# An antibody against a helical face of a YbaB/EbfC protein

The surface covered by this antibody Fv was a short loop and its flanking helices on a YbaB/EbfC DNA-binding family protein from Amycolatopsis. All structures and outcomes here came from a model's predictions, and none from experiment.

Target: MSYQDELYHLAREIDATVAAVEQAATGAARNRVTWMLPGELGSVTVTGAGELVDVSVDVAAMKDYSTASLSRQLLLGIQRAEETAARRFETAIAAVRDEERLV

Starting antibody: VH: QVQLLESGGGLVQPGRSLRLSCAASGFTFSSYDMHWVRQPPGKGLEWVSGSEAYTGDTVYADSVKGRFTISRDSAKNSLHLQMNSLRVEDTALYYCAKVRDYDGDPASLTEAFGIWGQGTMVTVSS VL: AIRMTQSPSSLSASVGDRVTITCRASQSIGDFLNWYQQKPGKAPNLLIYAASILHSGVPSRFSGSGSGTDFTLTISSLQPEDFATYYCQQGFKRPLTFGGGTKVEIK

Structure prediction before any mutation:
Amino acid sequence: MSYQDELYHLAREIDATVAAVEQAATGAARNRVTWMLPGELGSVTVTGAGELVDVSVDVAAMKDYSTASLSRQLLLGIQRAEETAARRFETAIAAVRDEERLV
Amino acid sequence: QVQLLESGGGLVQPGRSLRLSCAASGFTFSSYDMHWVRQPPGKGLEWVSGSEAYTGDTVYADSVKGRFTISRDSAKNSLHLQMNSLRVEDTALYYCAKVRDYDGDPASLTEAFGIWGQGTMVTVSS
Amino acid sequence: AIRMTQSPSSLSASVGDRVTITCRASQSIGDFLNWYQQKPGKAPNLLIYAASILHSGVPSRFSGSGSGTDFTLTISSLQPEDFATYYCQQGFKRPLTFGGGTKVEIK
């Protein structure tokens, strides 16, 4: 196999890996992550990229919480949803890396 | 310096009323949630009532609902507890407490009582 | 209401001992757990908030841990001034509730 044949095959493997990573990243970004707030207060939804898209709070349940407690629960819920989205993204990218066997 | 000073306790018969006051100084009274916490002699702490600064919400322990009313006097920077239909079980040292200052870290939003008064004693006895 | 159960209700220990006090919530409260120390004849003082964060001026021998329903206050090396009653309190949901207290006696 010539040196030029080896370069061609490496370039194809890189192109395939880039395409697979891009497809996994696009898929991960489209998958929404919904995190349930503590105490059945409601939920927070982020994109797979971690961008906040929805906050849903049970209005009747809001009376059970102080403004401080509610504010903190919302912040923690958003943080956990973003962390979950990040973990799912990393898992998806790692699975592509292992499958493509790029060395 | 931040201070809370309770007053208005005393000895009363069952079925009577008392009004407790808590004079606040050294902080912007209107900005902080304030609470009443009581302690029967030789016993543990029991939350009684809370007043939210911004919403004006008032909340009560089940044991005092319908009998006690928490209020604020913003002109005097004072917190009050109107206690009606007093029972022997209401005998306790009553503390006024201020929620811990928000320090820019959301972890400070756990409804922790950072400042307490010395307490005022309420004794309900025949 | 969220019930807070402290254990033990009292204990005796020697200066220098490691002391562990537990607090259990009847439902998850995340990390919305605060600890107080109360010396005889005095008002309570805040020790720890958010389960594990030391309040300003609290000695580093105090530490807190836990999340959800199970929480622990630890004194790594008991000092004579730590003779007191300790209370946990949840700040998660109304009504706010305290544990029953743990009296720590120095031998």

Binder residues carry HC or LC, for heavy or light chain, and are numbered sequentially along each; unmarked residues are the target's. Each candidate was built on the baseline, the best design up to that point.

## 1. HC 52 and LC 94

With HC Glu52 to Leu and LC Arg94 to Trp in place, the binder was predicted to outperform the starting baseline. In CDR-H2, the leucine gave up hydrogen bonds to Thr67, though HC Asp33 gained one. In CDR-L3, the tryptophan kept the backbone pairing with Asp64 and lay against Tyr65 and Ser66, plausibly a good fit for its broad ring. Both replacements went forward.

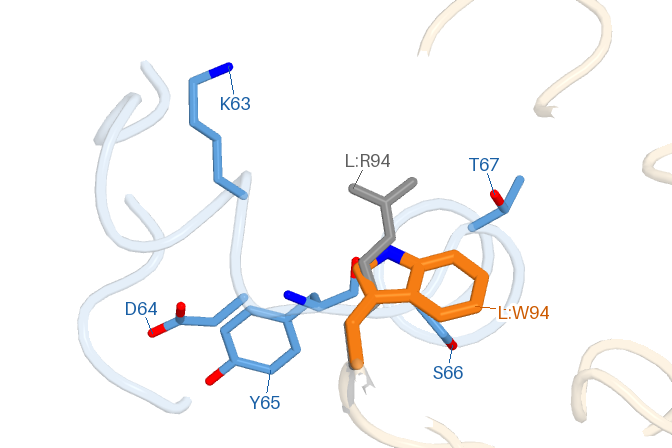
LC Arg94 to Trp beside Lys63 through Thr67, old binder overlaid on the new pose, with the old side chain gray, the new orange and the target blue. Each close-up shows one of several predicted models, with close polar atoms joined by dashes; a bond that most other predictions lack is treated as absent in the text.

## 2. HC 106 and 109, LC 32 and 92

HC Pro106 to Gly, HC Leu109 to Ile, LC Phe32 to Ile and LC Phe92 to Leu sent predicted binding far below the baseline. The original residues had covered the target from Tyr65 to Leu76. The candidate had no reliable placement, so its contacts offered no explanation.

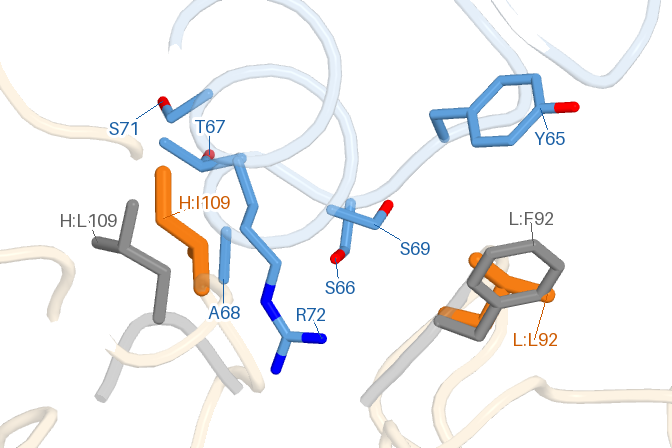
LC Phe92 to Leu and HC Leu109 to Ile, overlaid on the earlier pose near Tyr65, Ser69 and Arg72.

## 3. HC 54 and LC 31

Predicted binding after HC Tyr54 to Ser and LC Asp31 to Gly was worse than the baseline's. The tyrosine had made no lasting contact, but the aspartate, in CDR-L1, had formed a salt bridge with Arg72. That vanished, along with CDR-H3 backbone bonds to the arginine, perhaps leaving it short of partners.

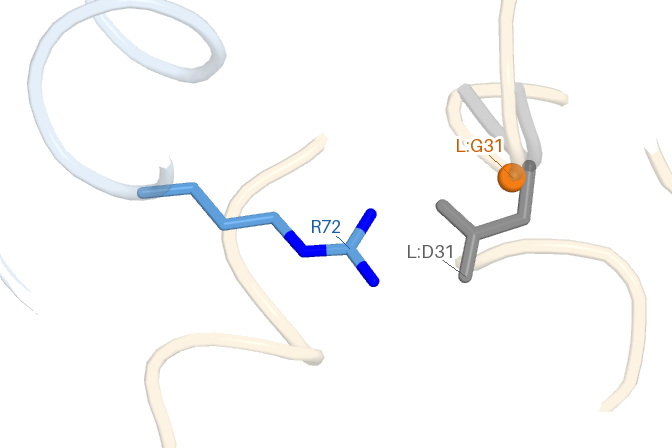
LC Asp31 to Gly beside Arg72.

## 4. HC 52 and LC 91

With HC Leu52 to Glu and LC Gly91 to Asp, the binder was predicted to beat the baseline. The restored glutamate hydrogen-bonded to Thr67's side chain and backbone, which leucine's side chain cannot do. The aspartate only grazed Ser69 and lost glycine's backbone bond to Ser66, while HC Glu111 regained a bond there. Both replacements were kept.

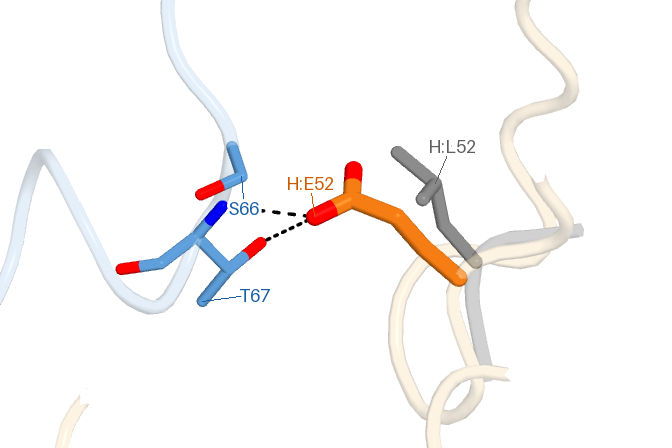
HC Leu52 to Glu near Ser66 and Thr67, old binder overlaid on the new pose.

## 5. HC 111 and LC 32

HC Glu111 to Tyr and LC Phe32 to Glu put predicted binding far under the baseline. The original glutamate had bonded to Ser66, and the phenylalanine had rested on Ser69, Arg72 and Gln73. Exchanging acidic and aromatic character may have suited neither site, but no dependable pose emerged.

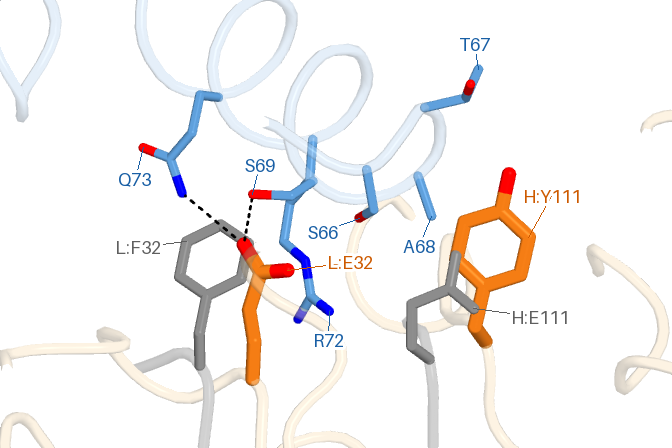
LC Phe32 to Glu and HC Glu111 to Tyr near Ser66, Ser69 and Arg72.

## 6. LC 31 and 50

After LC Asp31 to Leu and LC Ala50 to Gly, computed binding was worse than the baseline's. The leucine lost both the salt bridge and the backbone bond to Arg72, a likely cost. LC 50 merely brushed Arg72 before and after.

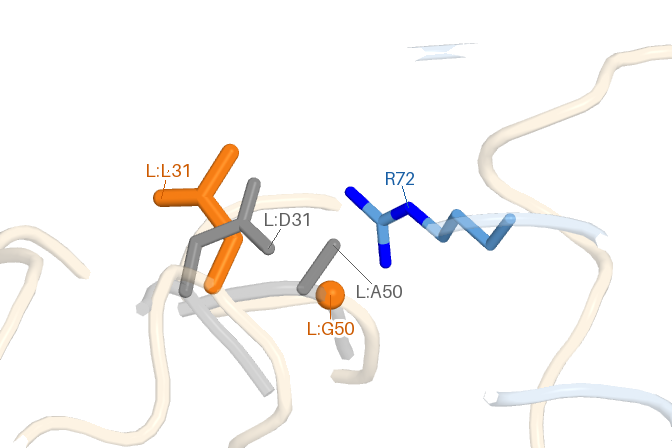
LC Asp31 to Leu and LC Ala50 to Gly around Arg72.

## 7. HC 109 and 111, LC 31 and 93

With HC Leu109 to Trp, HC Glu111 to Gln, LC Asp31 to Tyr and LC Lys93 to Ile, the binder was predicted to fall far short of the baseline. The tryptophan reached Leu75 but left Ala68, the glutamine dropped the Ser66 hydrogen bond, and the tyrosine scarcely met Arg72. The isoleucine still touched Tyr65. Added bulk apparently did not repay the lost polar contacts.

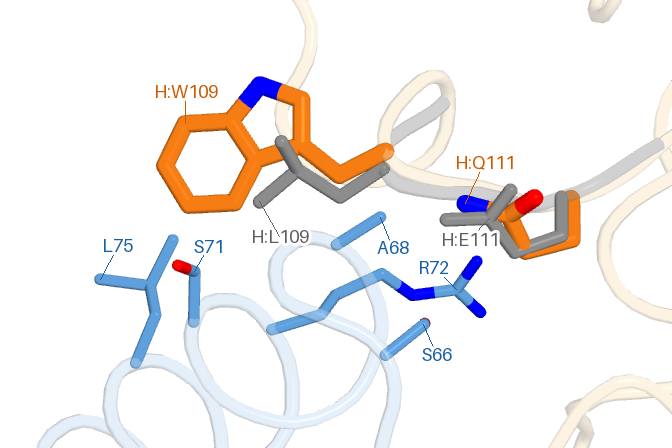
HC Leu109 to Trp and HC Glu111 to Gln near Ser66, Ala68, Arg72 and Leu75.

## 8. HC 110 and LC 31

HC Thr110 to Gly and LC Asp31 to Thr left predicted binding about level, and the baseline stayed. HC 110 had been marginal. The new threonine retained the backbone bond to Arg72 and exchanged the salt bridge for a hydrogen bond, suggesting that charge was dispensable there.

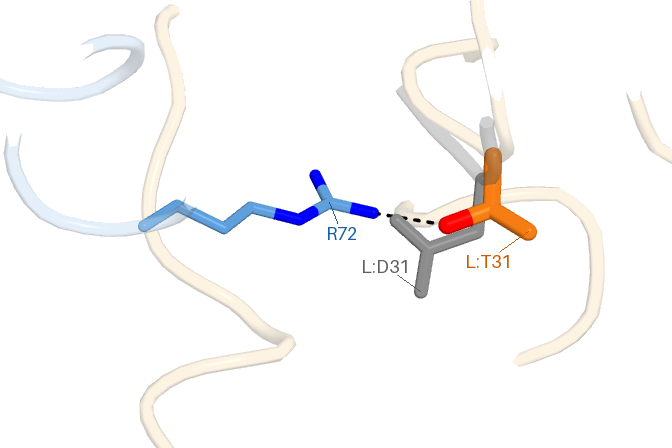
LC Asp31 to Thr beside Arg72.

## 9. HC 52 and 109

Predicted binding after HC Glu52 to Tyr and HC Leu109 to Met was far worse than the baseline's. The tyrosine still bonded to Thr67, but no longer to its backbone. The methionine lost Ala68 and the backbone bond to Arg72, perhaps fitting less snugly than branched leucine.

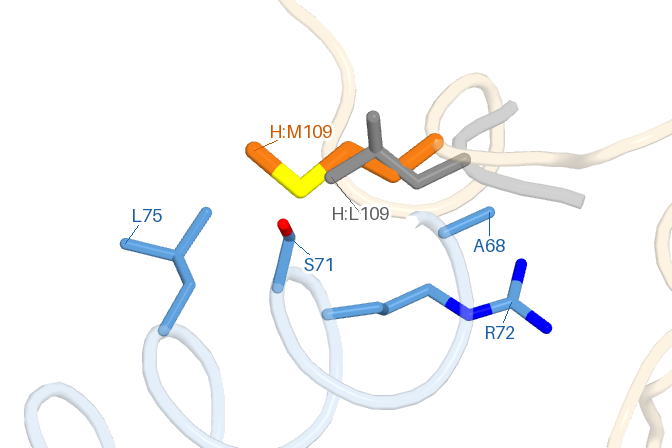
HC Leu109 to Met near Ala68, Ser71 and Arg72.

## 10. HC 107 and LC 94

With HC Ala107 to Gly and LC Trp94 to Lys, the binder was predicted to trail the baseline badly. The lysine kept tryptophan's partners and added a bond to Lys63's backbone, while the glycine gained one to Arg72. HC Leu109 left Ala68 and LC Asp31 lost its backbone bond, but the contacts hardly explained so large a drop.

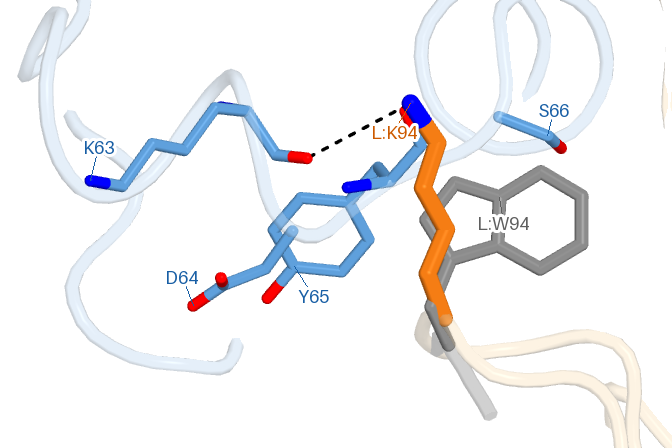
LC Trp94 to Lys beside Lys63 through Ser66.

## 11. HC 106, LC 30, 31 and 92

HC Pro106 to Ile, LC Gly30 to Asp, LC Asp31 to Gly and LC Phe92 to Ile raised predicted binding above the baseline. Where proline had touched Leu75, HC Ile106 spanned Arg72, Leu75 and Leu76, a natural match for those greasy leucines. LC Asp30 gained a salt bridge with Arg80. LC Gly31 lost the one with Arg72 but, unlike in candidate 3, held a backbone bond to it. LC Ile92 left Tyr65 and kept Ser69 and Gln73. All four went forward, their individual contributions unresolved.

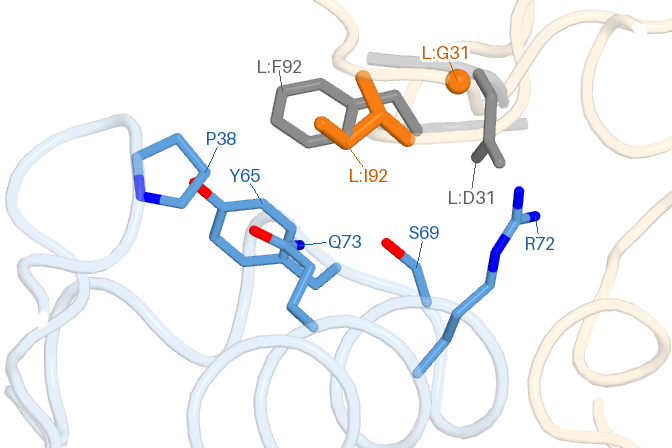
LC Phe92 to Ile and LC Asp31 to Gly near Tyr65, Ser69, Arg72 and Gln73.

## 12. HC 52 and 109, LC 32 and 92

After HC Glu52 to Tyr, HC Leu109 to Tyr, LC Phe32 to Tyr and LC Ile92 to Thr, predicted binding was far poorer than the baseline's. The originals had held the helix from Thr67 to Leu76. Larger rings may have crowded it, but the pose was too uncertain to tell.

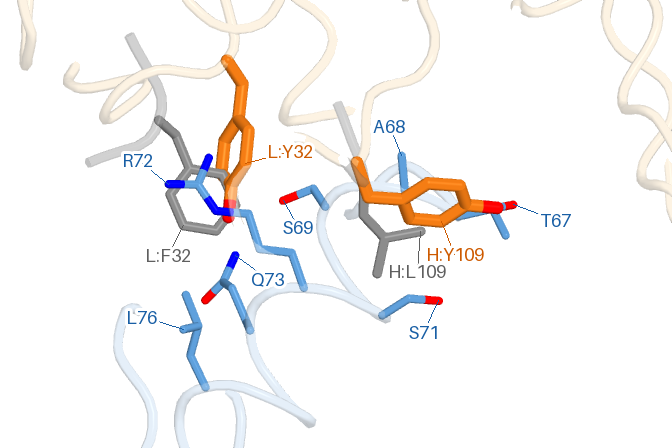
LC Phe32 to Tyr and HC Leu109 to Tyr near Ala68, Arg72 and Leu76.

## 13. HC 109 and LC 94

With HC Leu109 to Tyr and LC Trp94 to Ala, the binder was predicted to do far worse than the baseline. The leucine had sat on Ala68, Ser71 and Arg72, and the tryptophan on Asp64 through Ser66. Enlarging one and trimming the other left no trustworthy pose to interpret.

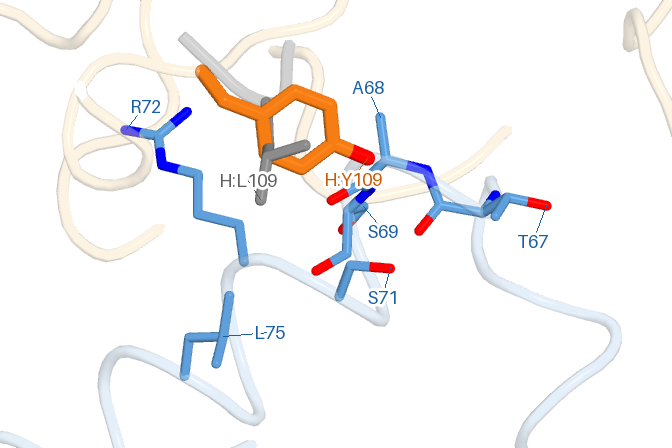
HC Leu109 to Tyr, overlaid on the earlier pose near Ala68, Ser71 and Arg72.

## 14. HC 106 and LC 31

HC Ile106 to Tyr and LC Gly31 to Lys took predicted binding far below the baseline. The tyrosine kept Leu76 and bonded to Gln79 but abandoned Arg72 and Leu75. The lysine lost the backbone bond to Arg72, whose like charge may have repelled it.

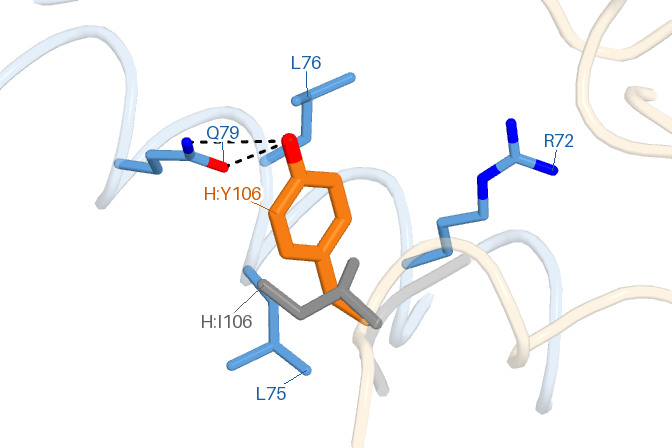
HC Ile106 to Tyr near Arg72, Leu75, Leu76 and Gln79.

## 15. HC 111 and LC 32

Modelled binding after HC Glu111 to Asp and LC Phe32 to Ile was far worse than the baseline's. The shorter acid still bonded to Ser66 but no longer nestled against it. The isoleucine kept only Arg72, losing Ser69, Gln73 and Leu76, probably for lack of the ring's reach.

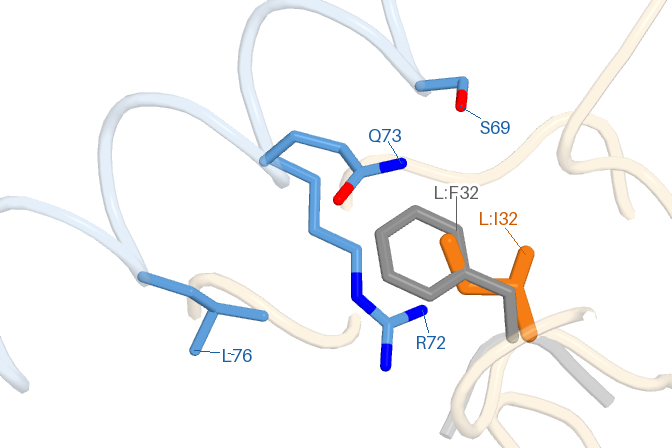
LC Phe32 to Ile near Ser69, Arg72, Gln73 and Leu76.

## 16. HC 55 and LC 32

With HC Thr55 to Asn and LC Phe32 to Val, the binder was predicted to underperform the baseline. The asparagine turned a glancing contact with Thr67 into a hydrogen bond, but the small valine only skimmed Arg72 and Gln73. The lost packing may have outweighed the gain.

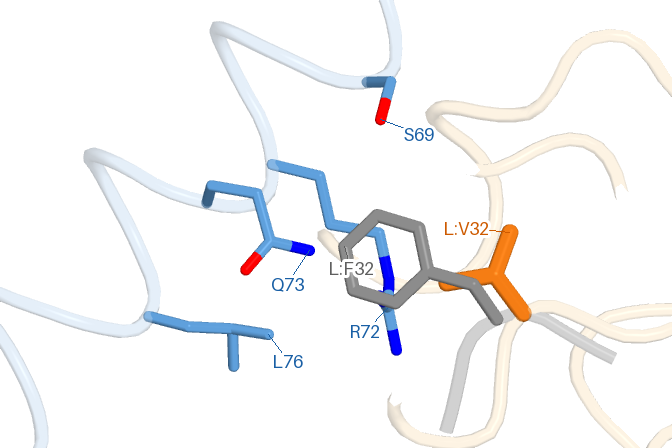
LC Phe32 to Val near Ser69, Arg72, Gln73 and Leu76.

## 17. LC 32, 50, 92 and 93

LC Phe32 to Tyr, LC Ala50 to Gln, LC Ile92 to Val and LC Lys93 to Tyr pushed predicted binding far beneath the baseline. LC Tyr32 bonded to Arg72 but lost Ser69, Gln73 and Leu76, so even an added hydroxyl may have disturbed the fit. The glutamine found no stable partner, the valine traded Ser69 and Gln73 for Tyr65 and Ser66, and LC Tyr93 added Asp64.

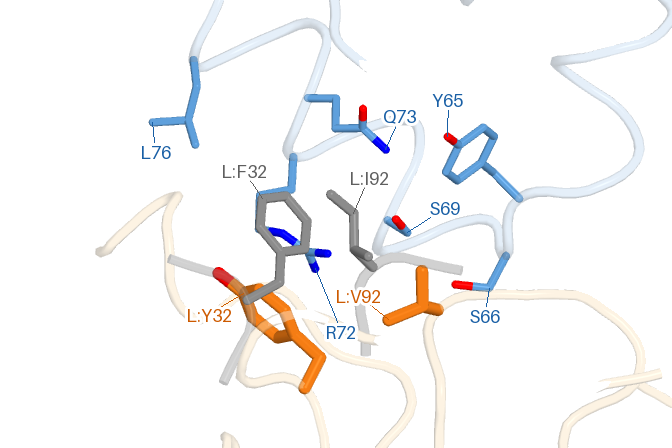
LC Ile92 to Val and LC Phe32 to Tyr near Tyr65, Ser69, Arg72 and Gln73.

## 18. HC 106 and 109, LC 30 and 91

Predicted binding after HC Ile106 to Leu, HC Leu109 to Ser, LC Asp30 to Phe and LC Asp91 to Glu was far worse than the baseline's. Both HC replacements retained only faint contact with the helix, and the phenylalanine forfeited the Arg80 salt bridge. The longer glutamate formed one with Arg72, apparently too little compensation.

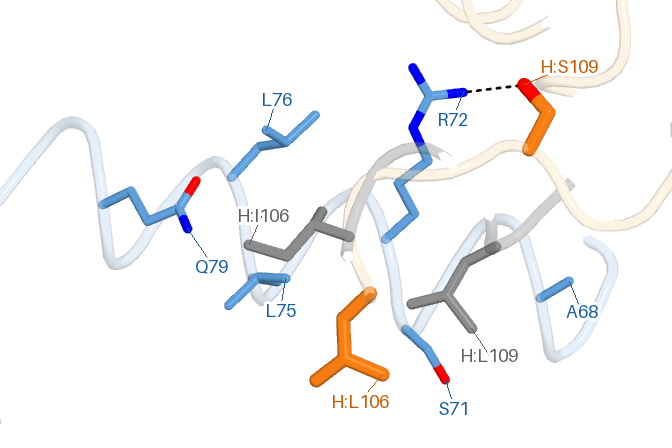
HC Leu109 to Ser and HC Ile106 to Leu near Ala68, Arg72, Leu75 and Leu76.

## What the target wanted

Candidate 11 was the best overall, predicted to bind far better than the start, with moderate confidence in its interface.

Final antibody: VH: QVQLLESGGGLVQPGRSLRLSCAASGFTFSSYDMHWVRQPPGKGLEWVSGSEAYTGDTVYADSVKGRFTISRDSAKNSLHLQMNSLRVEDTALYYCAKVRDYDGDIASLTEAFGIWGQGTMVTVSS VL: AIRMTQSPSSLSASVGDRVTITCRASQSIDGFLNWYQQKPGKAPNLLIYAASILHSGVPSRFSGSGSGTDFTLTISSLQPEDFATYYCQQDIKWPLTFGGGTKVEIK

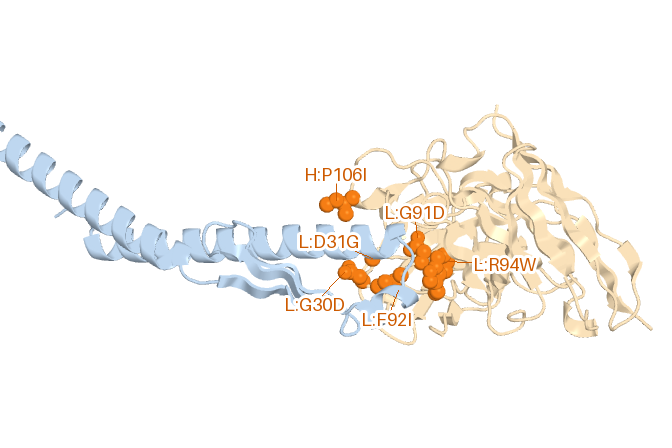
The final complex, target pale blue and binder pale orange, with side chains that differ from the start as orange spheres.

Because replacements always came in groups, the lessons for single positions were inferences. The predictions favored aliphatic HC Ile106 and HC Leu109 and aromatic LC Phe32 around Arg72 and its helix, with LC Ile92 against Gln73 and LC Trp94 along the Tyr65 loop. They favored acids at HC 52 for Thr67, HC 111 for Ser66 and LC 30 for Arg80. At LC 31, a small residue hydrogen-bonding to Arg72 seemed to suffice.

The things to avoid, on these predictions, were bulky or positive side chains at LC 31, aromatics at HC 52, 106 or 109, and giving up LC Phe32, LC Trp94, HC Leu109 or HC Glu111. An extra hydrogen bond or salt bridge did not rescue candidates that lost their packing on the helix.